Designing a minibinder for a ClbS/DfsB family protein

The binder covers a largely helical surface, with several arginines, on a ClbS/DfsB family four-helix bundle protein from Anaerolinea (the sequence may be one domain). The binder has 84 residues and meets this surface mainly through its second helix. Nothing here is measured in a lab: structures are predicted, and each effect is judged by how a model rates the interface.

Target: MPATCDELLSELRSARAELLEVLESIPEAERETPGACGAWTVKDVLVHLNHWEGEMVTLLYTLKRGAPITSILLDPKLDVDACNARWVEMAKDRPWERVWSDFLGVHTQLLRRTAEFRDDQLFQPGLHPRLGKTPLWRLIAVCAFEHEREHAAGLRAWKGSLKNVQSG

Starting binder: MIISNEELLKKGDEAVEEVEDFDDDDLWVEGFELFRLLQYVRWFLRLKPDPEDFTPEEREEFDGFRKKAFTLIEELKEALRRRR

Structure prediction before any mutation:
Amino acid sequence: MPATCDELLSELRSARAELLEVLESIPEAERETPGACGAWTVKDVLVHLNHWEGEMVTLLYTLKRGAPITSILLDPKLDVDACNARWVEMAKDRPWERVWSDFLGVHTQLLRRTAEFRDDQLFQPGLHPRLGKTPLWRLIAVCAFEHEREHAAGLRAWKGSLKNVQSG
Amino acid sequence: MIISNEELLKKGDEAVEEVEDFDDDDLWVEGFELFRLLQYVRWFLRLKPDPEDFTPEEREEFDGFRKKAFTLIEELKEALRRRR
Repeated sequence: MPATCDELLSELRSARAELLEVLESIPEAERETPGACGAWTVKDVLVHLNHWEGEMVTLLYTLKRGAPITSILLDPKLDVDACNARWVEMAKDRPWERVWSDFLGVHTQLLRRTAEFRDDQLFQPGLHPRLGKTPLWRLIAVCAFEHEREHAAGLRAWKGSLKNVQSG
Repeated sequence: MIISNEELLKKGDEAVEEVEDFDDDDLWVEGFELFRLLQYVRWFLRLKPDPEDFTPEEREEFDGFRKKAFTLIEELKEALRRRR
């Protein structure tokens, strides 16, 4: 469990490296094959990650600057399942190359925006009234490195099942 | 807001594309936020063939995304002007 900004950044980098290793091992022909995550394709998983991490980046950016909070992450009416379904459907026509570019860019910004905060701002509750008792690092973990590790594990298992089916 | 949905989406798409030509971290963040907001606006416009079918909650949400997008378009256009 991270306790400093540097450890938090290390978790973000480690999770992304693991996920990239899996993604880069998946053949181009399988990028839009349903079944990678439930009914979702690999591309759908990236869209899903990009939107959650994009919302996290927006939140970090606005919090640091004292700007009005625009991210849906702190919306009391947030409906996670509705967001997931909307985002995947909304991006059906976005080419892989653009989704991939978003994926790389959002990670870069997540690292940079996280690094702008002091340890106490990340790890102590009370940074902002709309966060309540939730320390900021917990949102980062849930939206990013815990989330990415979960999908990396799922994609690795799915990729393995593809080889078993083809060989059978 | 007096801007049409069509004009909002057009101005929004132009802003997002212009940002992609810059190598600027803050512009990237704002551009990606705008892109996501525009996708929400498009989603609502595709879902409801009759605007009178919006529930009060759906209408509030749609109007909120439109307003956020419009504000960000104006802020982004100003930021781009200053960087020229």

Each candidate is compared with the parent sequence, the best design so far. Swaps are always in the binder.

Candidate 1. Q: What does F35Y do? A: It is predicted to stabilize the complex and enters the parent sequence. Both rings lie against target Arg94. The added hydroxyl may suit this polar neighborhood, but no new contact explains the gain.

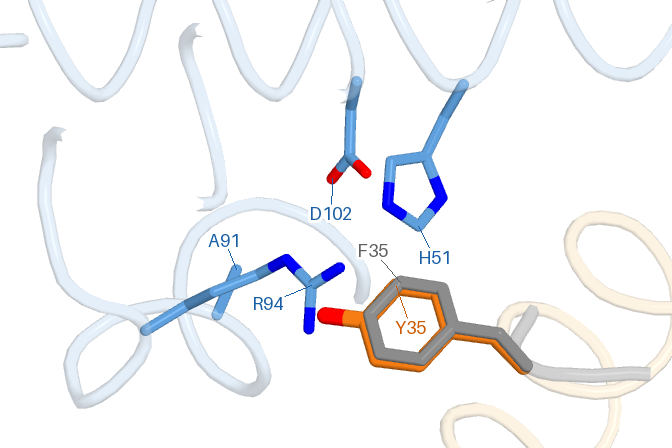
F35Y near target Arg94, with the old side chain gray, the new one orange and target residues blue. Dashes in these pictures mark polar contacts in a single prediction; only those that persist from model to model count as bonds in the text.

Candidate 2. Q: How does Q39R fare? A: The candidate is less likely to bind, by the model, and is dropped. Arginine keeps glutamine's contact with target Met90, including a backbone hydrogen bond, and adds a salt bridge to target Asp93. The contacts do not explain the setback.

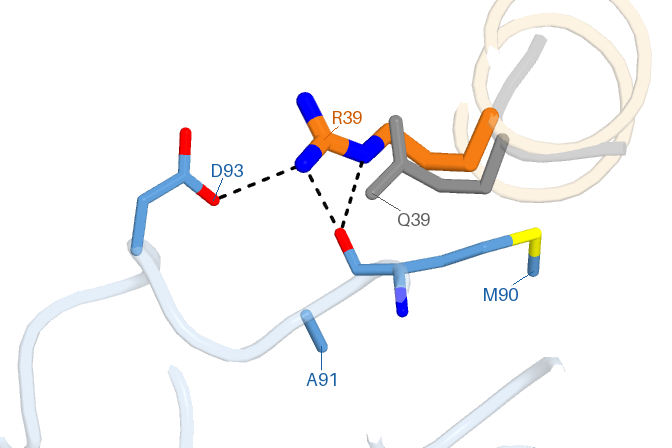
Q39R with target Met90, Ala91 and Asp93.

Candidate 3. Q: What follows from F32K + E33S + R36Q + Q39Y? A: The set is predicted to destabilize the complex greatly and is discarded. The binder sits differently, with positions 32 and 33 losing steady contact. Position 36 gives up target His51, Gly54, Glu55 and Thr58 for Met90, which binder Tyr39 also touches. Stripping several central contacts probably dislodges the helix.

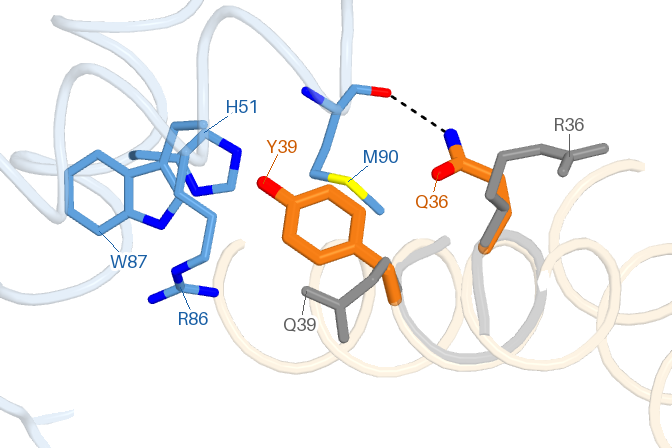
R36Q + Q39Y near target His51, Trp87 and Met90, with the old binder laid onto the new pose.

Candidate 4. Q: What about E33N? A: Binding becomes far less likely, by the model, so glutamate stays. It rests against target Thr58 and hydrogen-bonds to Thr70; with asparagine, the binder cannot be placed reliably. The shorter side chain may not reach that loop threonine.

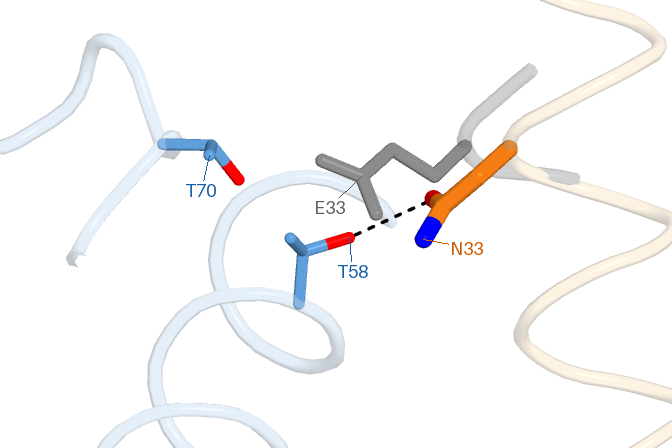
E33N with target Thr58 and Thr70.

Candidate 5. Q: What is the effect of D25L? A: It is predicted to destabilize the complex sharply and is rejected. Leucine still touches target Arg112, and backbone hydrogen bonds link it to Gln109 and Arg113, but aspartate's salt bridge to Arg112 is gone. Polar links to target Tyr61, Thr70 and Arg86 also vanish, suggesting a wider disturbance.

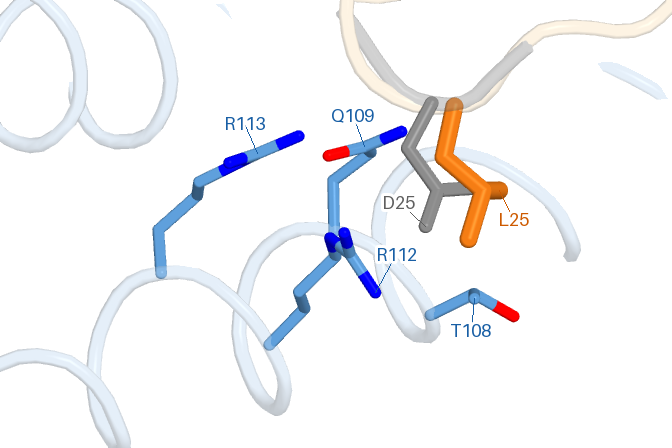
D25L with target Gln109, Arg112 and Arg113.

Candidate 6. Q: How does F32H + E33R + Q39N + F44Y compare? A: By the model, it is much less likely to bind, and the parent sequence stands. Binder His32 and Asn39 form hydrogen bonds to target Asp102 and His51, respectively. However, position 32 stops resting against target Asn50 and Gly54, binder Arg33 only grazes the two threonines, and binder Tyr44 has no steady partner. The new bonds apparently cannot offset the losses.

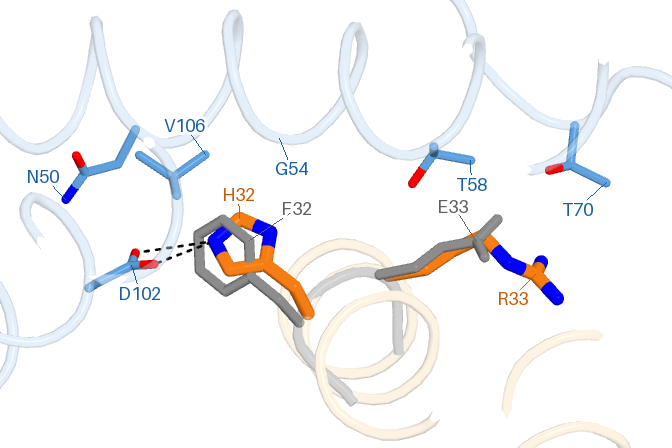
F32H + E33R near target Gly54, Thr58, Thr70 and Asp102.

Candidate 7. Q: What happens with F32W + Y35W + R36S + E61W? A: A large destabilization of the complex is predicted, with no dependable placement, and none is kept. Two rings grow, and the residues forming salt bridges to target Glu55 and Arg86 are replaced. Crowding or lost charge pairing could be responsible.

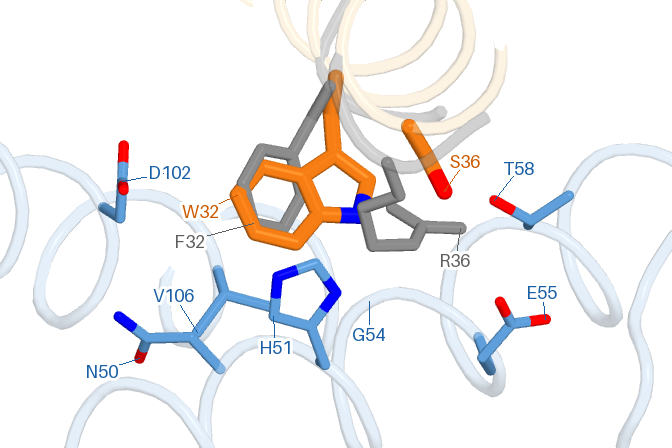
F32W + R36S near target Asn50, Gly54, Glu55 and Asp102.

Candidate 8. Q: And D26K + E33R + R36I + F65L? A: This candidate is far less likely to bind, by the model, and is set aside without a trustworthy pose. Binder Asp26 pairs with target Arg65 and Arg113, which would probably repel lysine, while isoleucine cannot reproduce binder Arg36's polar bonds. No swap is isolated.

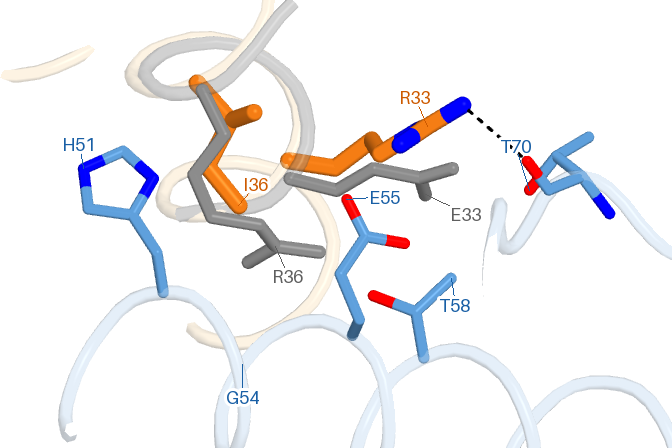
R36I + E33R near target Glu55, Thr58 and Thr70.

Candidate 9. Q: What does Y35W do alone? A: It is predicted to destabilize the complex severely, so tyrosine remains. The model can no longer position the binder with confidence. The space beside target Arg94 seems to fit a single ring but not tryptophan's fused pair, which could suffice to explain candidate 7.

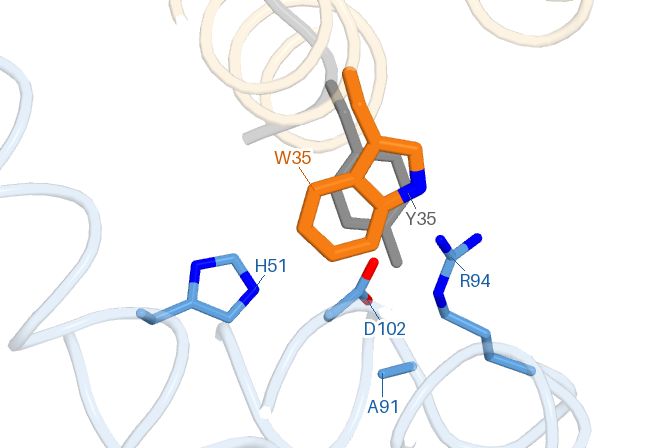
Y35W near target His51, Ala91 and Arg94.

Candidate 10. Q: What comes of E33Y + K68R? A: The pair is predicted to stabilize the complex and joins the parent sequence. Binder Tyr33 keeps the hydrogen bond to target Thr70 and lies against it, while position 68 loses its backbone bond to that residue. Links to target Arg86 and Trp87 are also lost. Tyrosine's reach and broad ring may compensate, though neither swap is tested alone.

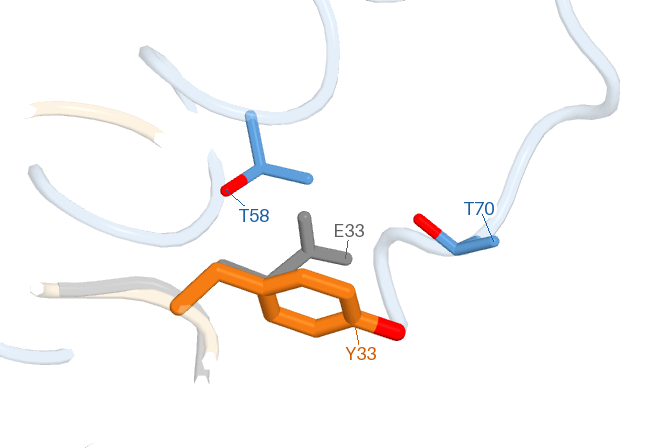
E33Y with target Thr58 and Thr70.

Candidate 11. Q: How does D21L + D25P + Y40Q + W43Y fare? A: Predicted stability is about unchanged, and the parent sequence is retained. Position 21 has no steady contact either way. Binder Gln40 hydrogen-bonds to target Arg86, and binder Tyr43 touches target Arg86 and Met90 but not Glu89. Proline loses the salt bridge to target Arg112, as leucine did, so that bridge seems dispensable here. Proline may suit the start of the helix, or other swaps may mask a cost.

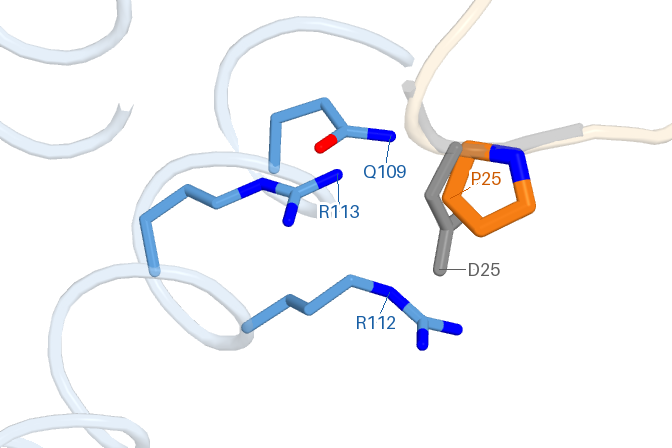
D25P with target Gln109, Arg112 and Arg113.

Candidate 12. Q: What about F32L + Y33F? A: The model makes binding far less likely and finds no reliable arrangement, so both are dropped. Position 32 loses the flat ring lying over target Gly54, and position 33 loses the hydroxyl available to target Thr70. Either loss could matter.

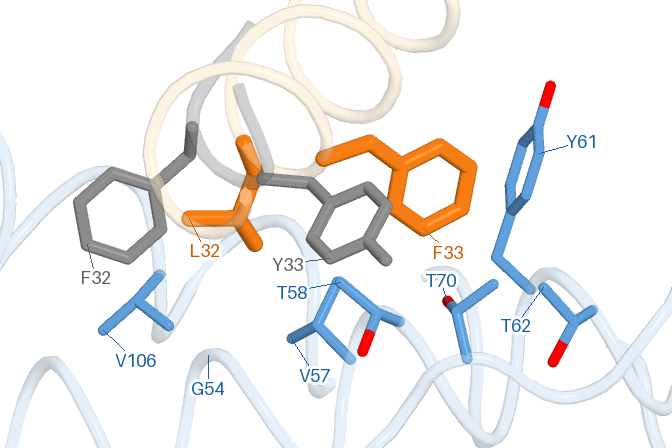
F32L + Y33F near target Gly54, Thr58 and Thr70.

Candidate 13. Q: What does W43Y do alone? A: The candidate is about as likely to bind, by the model, and is not adopted. Tyrosine covers the same target residues as tryptophan: Arg86, Glu89 and Met90. A salt bridge to target Arg86 returns while one to Glu89 disappears. The smaller ring appears sufficient.

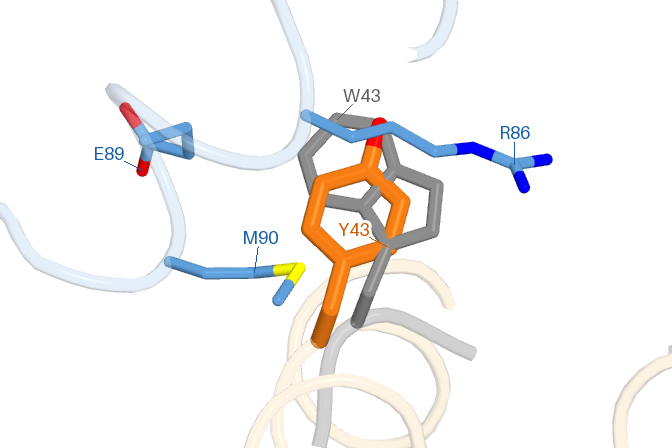
W43Y with target Arg86, Glu89 and Met90.

Candidate 14. Q: What follows from Q39M + Y40Q + W43Y + D50N? A: Together they are predicted to stabilize the complex, and all enter the parent sequence. Binder Met39 trades a backbone hydrogen bond for contact with target His51, Trp87, Met90 and Ala91. Binder Gln40 and Tyr43 behave as in candidate 11, and position 50 has no steady partner. Flexible, nonpolar methionine filling this patch is a plausible cause, but it is not isolated.

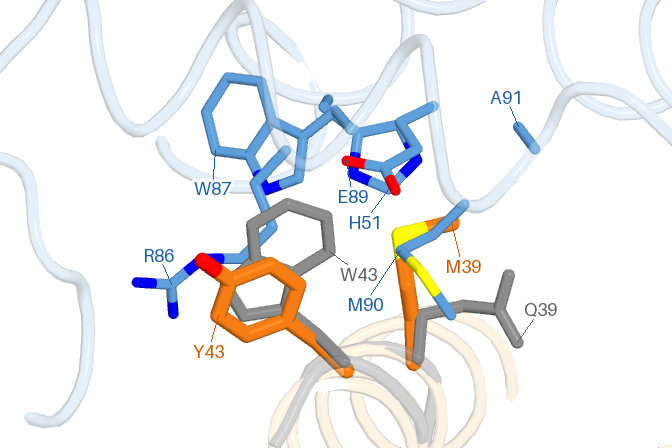
Q39M + W43Y near target His51, Arg86, Trp87, Met90 and Ala91.

Candidate 15. Q: What is the effect of K11R? A: The complex is predicted to be about as stable, and lysine stays. Both side chains are positive, and neither steadily touches the target.

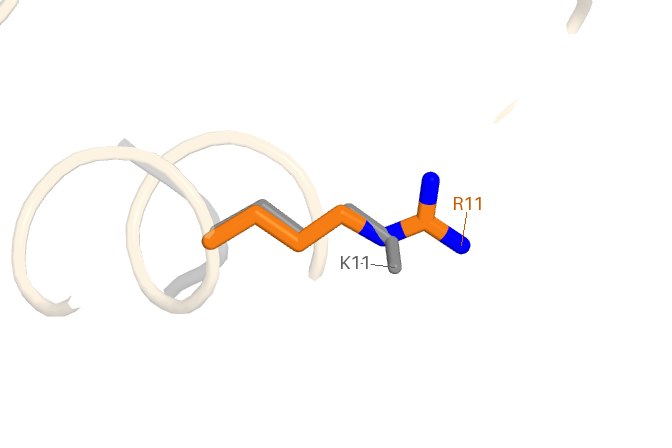
K11R, with no target residue close enough to draw.

Candidate 16. Q: How does F32Y + R82E compare? A: By the model, the likelihood of binding hardly moves, and neither is kept. Binder Tyr32 stays against target Gly54 and Asp102 but leaves Asn50, and position 82 makes no steady contact. Preserving the ring probably preserves the fit.

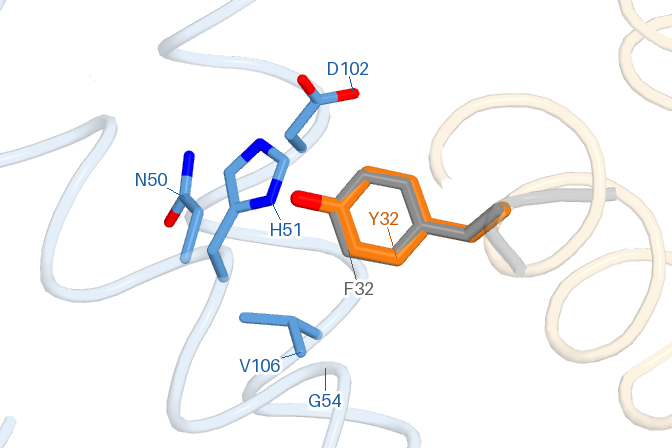
F32Y near target Asn50, Gly54 and Asp102.

The best design is candidate 14, carrying E33Y + F35Y + Q39M + Y40Q + W43Y + D50N + K68R. By the model, it is far more likely to bind than the starting binder, and its interface is confidently predicted.

Final binder: MIISNEELLKKGDEAVEEVEDFDDDDLWVEGFYLYRLLMQVRYFLRLKPNPEDFTPEEREEFDGFRKRAFTLIEELKEALRRRR

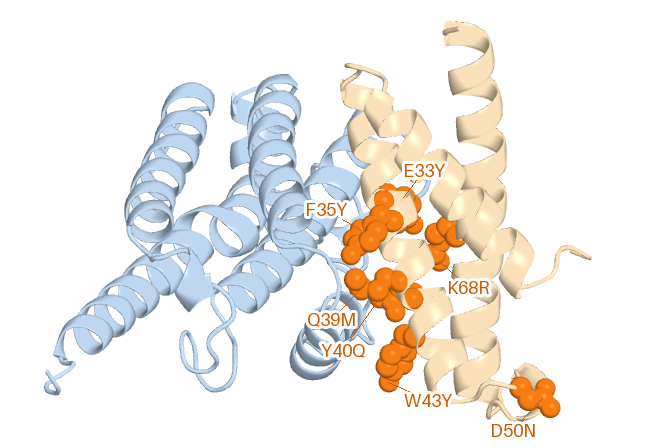
The final complex, with the target pale blue, the binder pale orange and side chains that differ from the start as orange spheres.

What does this target want? The predictions favor an interface carried by the binder's second helix, with phenylalanine or tyrosine at 32 over target Gly54, a long hydrogen-bonding residue such as tyrosine at 33 reaching target Thr70, and tyrosine at 35 beside target Arg94. Binder Arg36 pairs with target Glu55 and seems worth keeping, although it is only replaced in combinations. Methionine at 39 appears to suit the patch around target Trp87 and Met90, glutamine at 40 can bond to target Arg86, and tyrosine or tryptophan serves at 43.

In the modelled complex, binder Glu20, Asp25 and Asp26 pair with target arginines, while binder Trp28 and Val29 supply nonpolar contact near target Gln109. The predictions argue against leucine at 25, asparagine at 33, tryptophan at 35 and arginine at 39, and against stripping several central contacts at once.